The target is a recombinase family protein from Chitinophaga.

Target sequence: MKIADLYIRARCDDPARQKLMEQLQEKELEEYCIANNIKIRAKVIDNCSAGNFDRPGWSEYYDRLVSSTVWPDLILFTTWDRFTRNLENFLIVKSNLDRMQITAKAIKTNIFLEAAIRTWRSKEL

Starting nanobody, numbered sequentially along the chain: QVQLQESGGGLVQAGGSLRLSCKASGIPISNFYMTWYRQAPGKERELVALINYDGTTSTVDSVKGRFTISRDNVQNTVYLEMNNLKPEDTAVYYCNAFDERIGTDYWGQGTQVTVSS

Structure prediction before any mutation:
């Protein structure tokens, strides 16, 4: 049975809409884990309000991962843009997670990030 | 340019039903969080229902089980099915398109829903 940590992030000025956006992500991730026989270990939620664009939940979580010897098999999020919007940062983080044998995975397709990954891979060939 | 046009409002008896429509132009609704808000006279605008760009939905507790948000990406239209309407549902209903990537909202002009007791 694989073990996953869930990452949930919403950026919105309306607190009620932000809560619904977070609840939708959480529900989708939980349903995915049930359907795939994945045990949920932790949930990391990053909130965003007007004037605050930091990712403190991810930063604290990532720092704990790199200093730990106990890792999940998976870090799951709904789409890649929840995890990162920056291709360079994405590749760096993905490379580090790969060394820890942690798979970062979007459960749904994100066409922008898929196209960027495909371009990157073609350069390696 | 982005335009959202609501329709389908009107006067209805308590316990009745209405279907609101929001026709969008200038944006493909499949790339946005689409939301219905409502505003009663003298009150703050409040969220009612949200549909994610992948079609998953959520509603606030006060309308859960009575209101259903849906969409048709071919017609570029969002719907709000309102059943078992109550006088407290009386409000102007607004369609909203939200681009979370840049934090931008687009608003319709609203459609009036009046529920008589």

All structures and binding changes here are computational predictions, not measurements.

The first candidate makes three substitutions in the nanobody: Y33N in CDR1, Y53F in CDR2 and R101K in CDR3. Honestly, this mutant looks like a step backward in predicted binding. Neither it nor the starting design is placed reliably on the target, so no contacts can explain the difference.

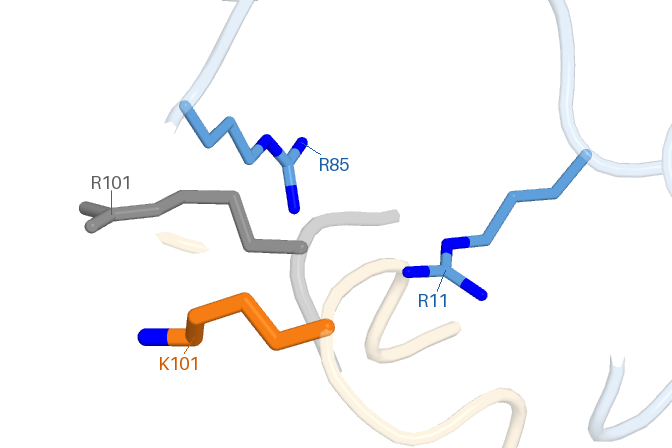
R101K near target R11 and R85, with the old side chain gray, the new one orange and target residues blue. Each close-up shows one of several predicted models, with close polar atoms joined by dashes; the text follows the consensus of the predictions, so the two can differ.

The next candidate pairs F98L and R101G, both in CDR3. Relative to the running best, still the starting design, they weaken the predicted association with the target. An aromatic ring and a positive charge are removed, but the binding position remains too uncertain to say whether either matters.

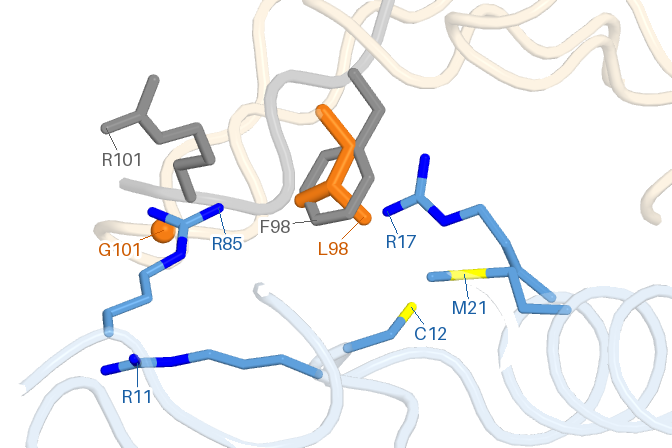
F98L and R101G with target R11, C12, R17, M21 and R85.

Grafting F98Y and E100F onto the running best loosens its modelled grip on the target. CDR3 gains a hydroxyl and trades an acid for an aromatic ring. Again, no dependable arrangement emerges to explain the result.

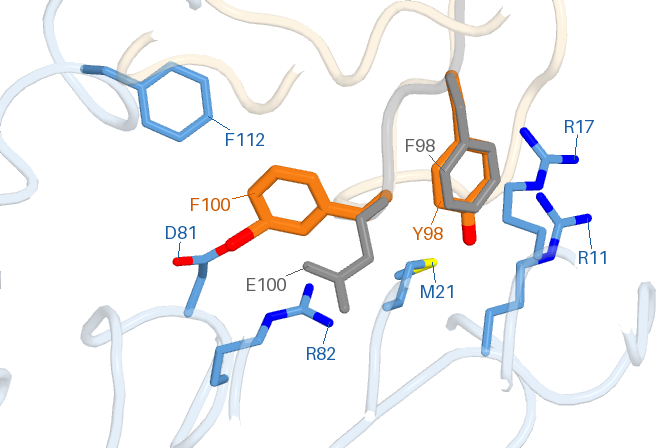
E100F and F98Y near target R11, R17, D81 and R82, with the old binder laid onto the new pose.

With Y33F in CDR1 and F98Q in CDR3, predicted binding goes down. One site loses its hydroxyl and the other becomes polar, but the complex is still too poorly defined to suggest a cause.

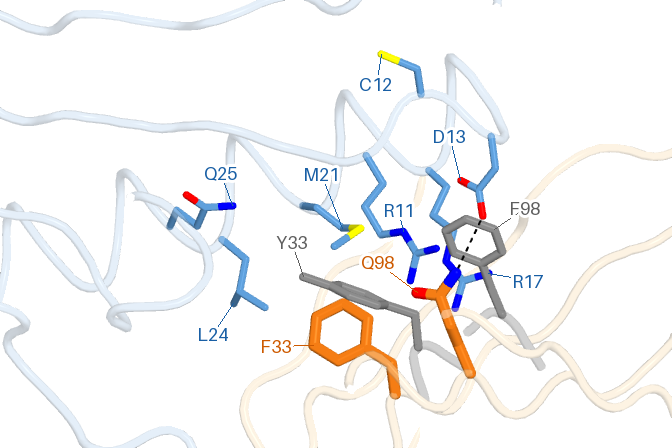
F98Q and Y33F with target R11, C12, R17, M21 and L24.

Carrying L50F and S58D in CDR2 and D105A in CDR3, the binder is impaired in predicted binding relative to the running best. It also fails to settle on the target, leaving the loss unexplained. The starting design stays in place.

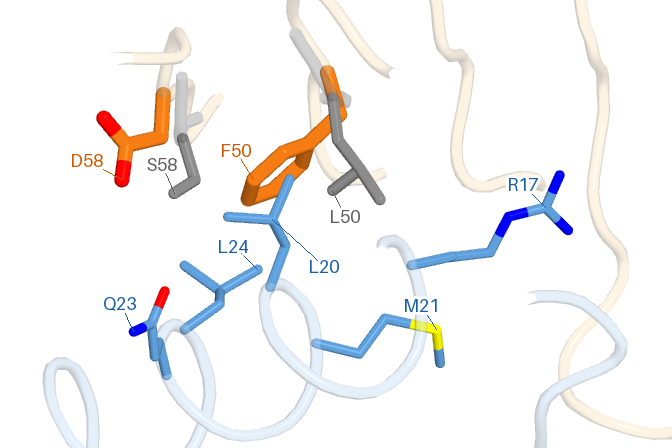
L50F and S58D with target R17, L20, M21 and L24.

When F32Y in CDR1 and T56Y in CDR2 are introduced into the running best, predicted binding is greatly improved. A well-defined complex now appears. Binder Y56 lies against L24, K27, E28 and E31 on a target helix and hydrogen bonds to E31. Tyrosine suits such a surface: its ring can cover a leucine and the carbon stems of charged side chains while its hydroxyl reaches a carboxylate. Binder Y32 makes no consistent contact, so Y56 is the likelier contributor, though the two are not tested apart. This candidate becomes the running best.

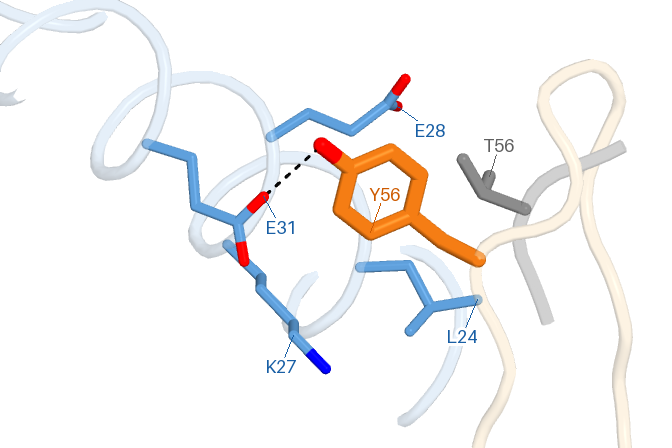
T56Y with target L24, K27, E28 and E31.

Next come T35Y in CDR1 and Y53T and D54R in CDR2. Honestly, this mutant looks like a big step backward in the model. Beforehand, binder T35 grazes target R17, binder Y53 has no regular partner, and binder D54 forms a salt bridge with target K108 while sitting near the like-charged E28. Afterward, the complex is no longer well defined. Crowding at position 35 or an arginine facing K108 could be responsible, and the candidate is dropped.

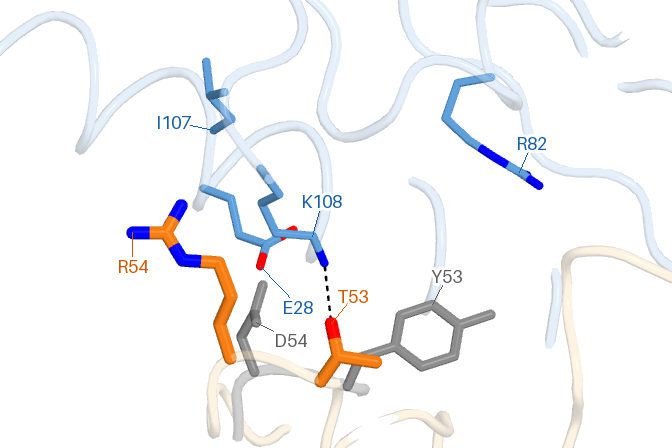
D54R and Y53T with target E28, R82, I107 and K108.

Relative to the running best, R101D and I102R in CDR3 do not appreciably alter the predicted association. Binder R101 hydrogen bonds to target R11 and R85 through its backbone, whereas D101 forms salt bridges with them. Position 102 stays out of steady contact either way. The new charge pairs may simply replace what is lost, and neither substitution is kept.

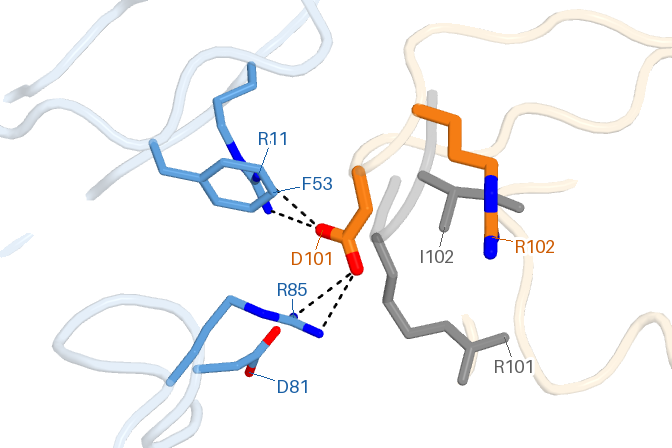
R101D and I102R with target R11, F53, D81 and R85.

Grafting D54S and S58G, both in CDR2, onto the running best improves its predicted grip. Serine 54 gives up the salt bridge to target K108, but replaces the repulsion from target E28 with a hydrogen bond, plausibly a good trade between opposite charges. Glycine 58 only brushes target L20 and L24, where serine had packed. Elsewhere, binder L47 gains contact with target A16, binder L50 leaves target L24, and binder N52 loses its hydrogen bond to E28. Both substitutions are carried forward, with the credit unresolved.

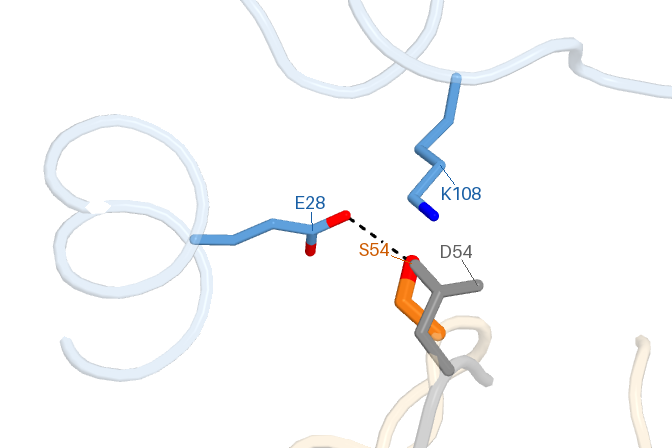
D54S with target E28 and K108.

With Y33G in CDR1 and G58W in CDR2, expected binding falls sharply. Binder Y33 had rested on target M21, with G58 close to target L20 and L24, and the mutant has no reliable placement. Removing the ring may leave a gap, while tryptophan may be too large beside the helix. Neither is kept.

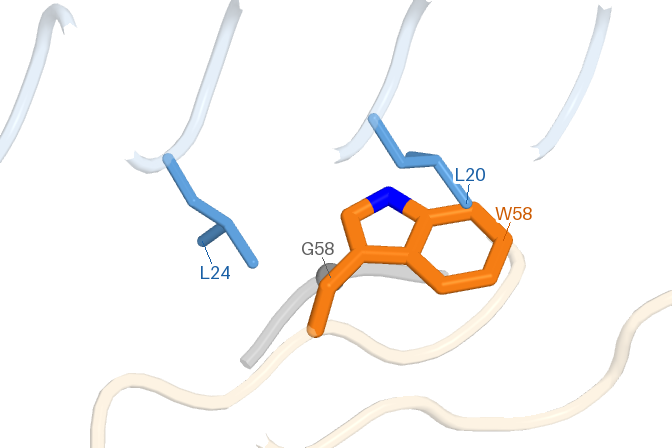
G58W with target L20 and L24.

Carrying N52D and S54D in CDR2 and R101I in CDR3, the binder is severely impaired in predicted binding. Aspartate 52 still touches target L24, and aspartate 54 regains the salt bridge to target K108, but both put negative charge beside target E28, and the serine's hydrogen bond is gone. Isoleucine 101 loses the contacts with target R85 and only skims target A50 and D81. Repulsion at E28 is a likely part of the loss, and the running best stands.

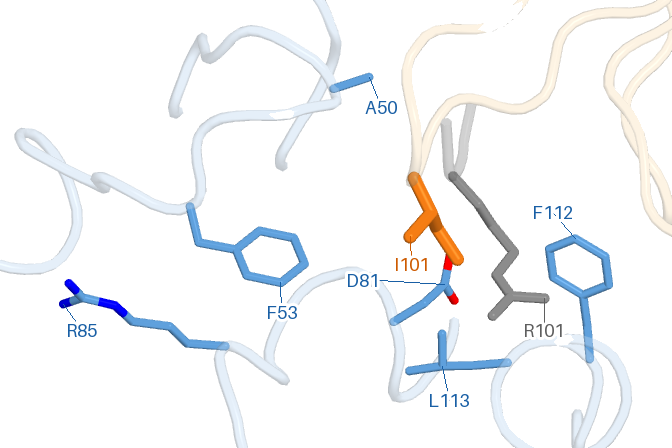
R101I with target A50, F53, D81 and R85.

When Y33W, S54V and E100D are introduced, one in each CDR, modelled binding is weakened. Tryptophan 33 extends its packing from target M21 to L24. Valine 54 touches target K108 but cannot offer serine's hydrogen bond to target E28. In CDR3, the shorter aspartate keeps the salt bridge to target R82, loses glutamate's hydrogen bonds with target R11, and sits near the acidic target D81. These polar losses may outweigh the added packing, and the candidate is set aside.

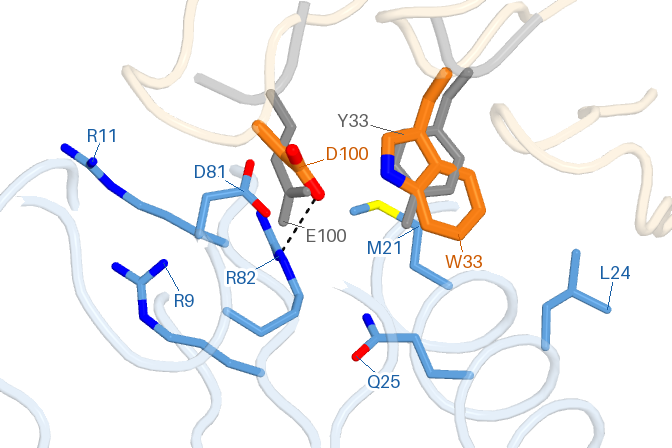
E100D and Y33W with target R11, M21, L24, D81 and R82.

The following candidate combines Y33Q in CDR1 with N52D and G58T in CDR2. Honestly, it looks like a major setback for predicted binding. The replaced residues lay against or near target L20, M21 and L24, and the mutant no longer adopts a trustworthy position. Losing the ring over M21 and again placing an acid near target E28 are both plausible causes. Nothing is carried forward.

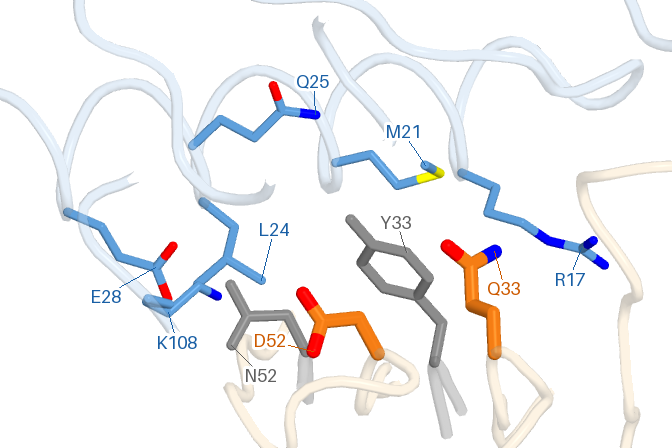
N52D and Y33Q with target M21, L24, Q25 and E28.

Relative to the running best, N31L, N52I and F98Y, one per CDR, strengthen the predicted association. Leucine 31 packs against target F112 and L113, where asparagine had hardly reached F112. Isoleucine 52 keeps target L24 and adds Q25. Tyrosine 98 retains target C12 and R17, trades M21 for R11, and hydrogen bonds to the R11 backbone. Binder L50 now covers target M21 and L24, and binder Y53 meets target L113. Better matching of nonpolar surfaces probably helps, although no substitution is isolated, and F98Y appeared earlier in a losing pair. All three enter the running best.

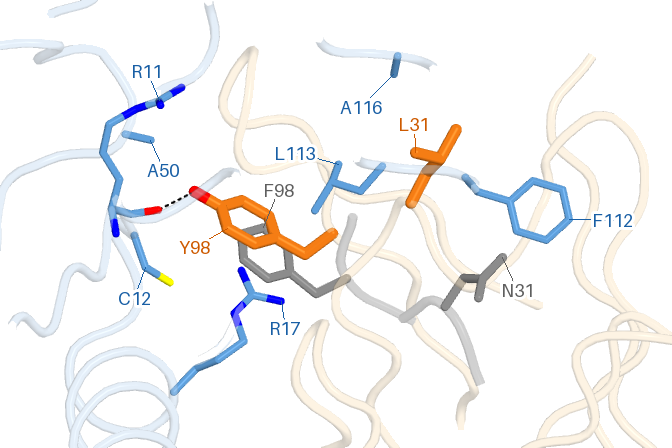
F98Y and N31L with target R11, C12, R17, F112 and L113.

Grafting L50M, S54F and Y56T onto CDR2 of the running best loosens its computed grip. Methionine 50 keeps leucine's contacts and adds target R17. Phenylalanine 54 packs against target E28, T79, K108 and I111 but forfeits the hydrogen bond to E28. Threonine 56 supplies one instead, yet no longer reaches target E31. Binder L31 and Y53 also lose target L113. The extra packing apparently does not compensate, so the candidate is dropped.

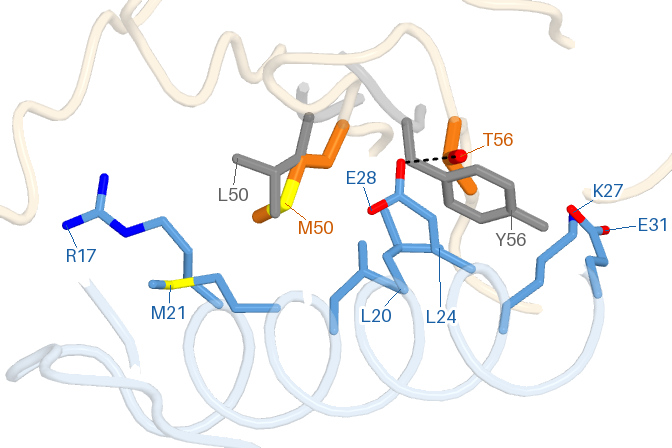
Y56T and L50M with target L20, M21, L24, E28 and E31.

With S54G in CDR2 and G103H in CDR3, predicted binding goes down. Glycine 54 loses serine's hydrogen bond to target E28 and its packing on target K108. Histidine 103 packs against and hydrogen bonds to target R11, which glycine only grazed, but binder E100 loses a backbone hydrogen bond to that residue. Contact with target L113 is lost too. The histidine may be competing with an existing interaction, and neither substitution is retained.

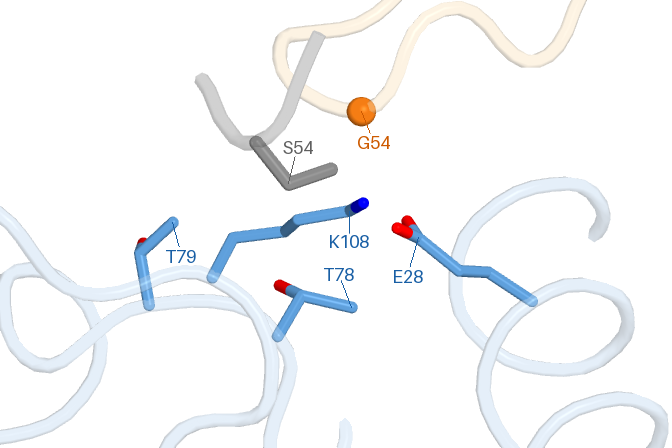
S54G with target E28, T78, T79 and K108.

Carrying P28F, L50I and E100W, one per CDR, the binder is heavily impaired in predicted binding. Position 28 loses its faint touch on target F112. Isoleucine 50 contacts target R17 and L20 but lets go of M21 and L24. Tryptophan 100 packs on target D81 and R82 and hydrogen bonds to D81, at the cost of glutamate's salt bridges to target R82 and R85 and its hydrogen bonds with target R11. Removing the acid from this arginine cluster is a likely cause, though the packing also changes. The running best stands.

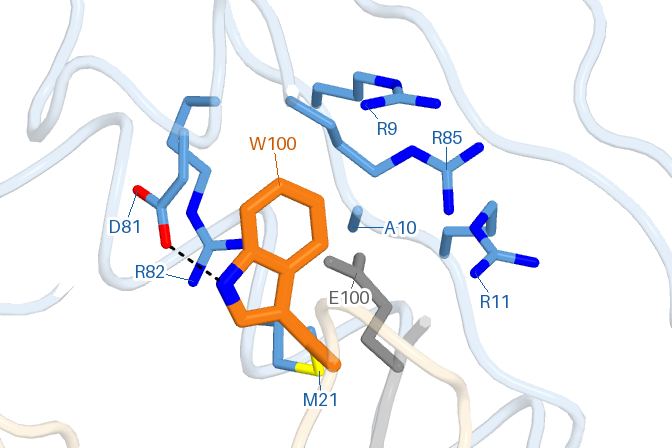
E100W with target R11, M21, D81, R82 and R85.

The best design overall carries N31L, F32Y, N52I, D54S, T56Y, S58G and F98Y, and is predicted to bind far better than the start, with a well-defined interface.

Final sequence: QVQLQESGGGLVQAGGSLRLSCKASGIPISLYYMTWYRQAPGKERELVALIIYSGYTGTVDSVKGRFTISRDNVQNTVYLEMNNLKPEDTAVYYCNAYDERIGTDYWGQGTQVTVSS

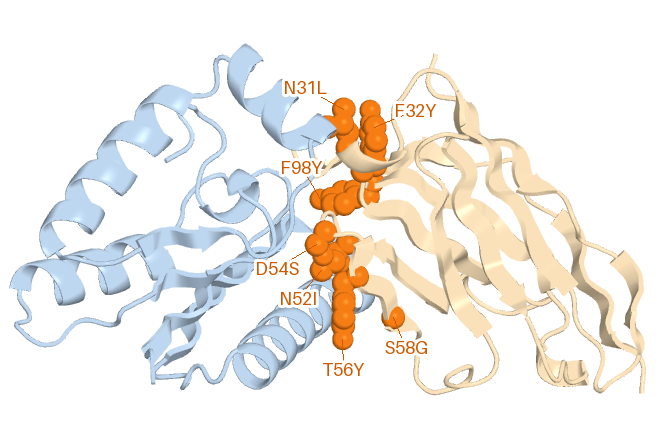
The whole final complex, with the target pale blue, the binder pale orange and side chains that differ from the start as orange spheres.

The predictions favor nonpolar coverage of the target helix bearing L20, M21 and L24, supplied by binder Y33, L47, L50 and I52. Farther along that helix, they favor a tyrosine at binder position 56 that reaches target E31, and a small, neutral hydrogen bonder at 54, between target E28 and K108. Binder L31 and Y53 provide hydrophobic partners for the target's F112 and L113 patch.

The target's arginines call for polar partners. Binder E100 pairs with target R82 and R85, binder Y98 and E100 hydrogen bond to the target R11 backbone, and binder N96 and D105 engage target R17.

The predictions argue against acids at binder positions 52 and 54, removing the ring at 33, adding bulk at 54 or 58, and shortening E100 or making it aromatic. Because every candidate changes several residues, these preferences are inferred from combinations.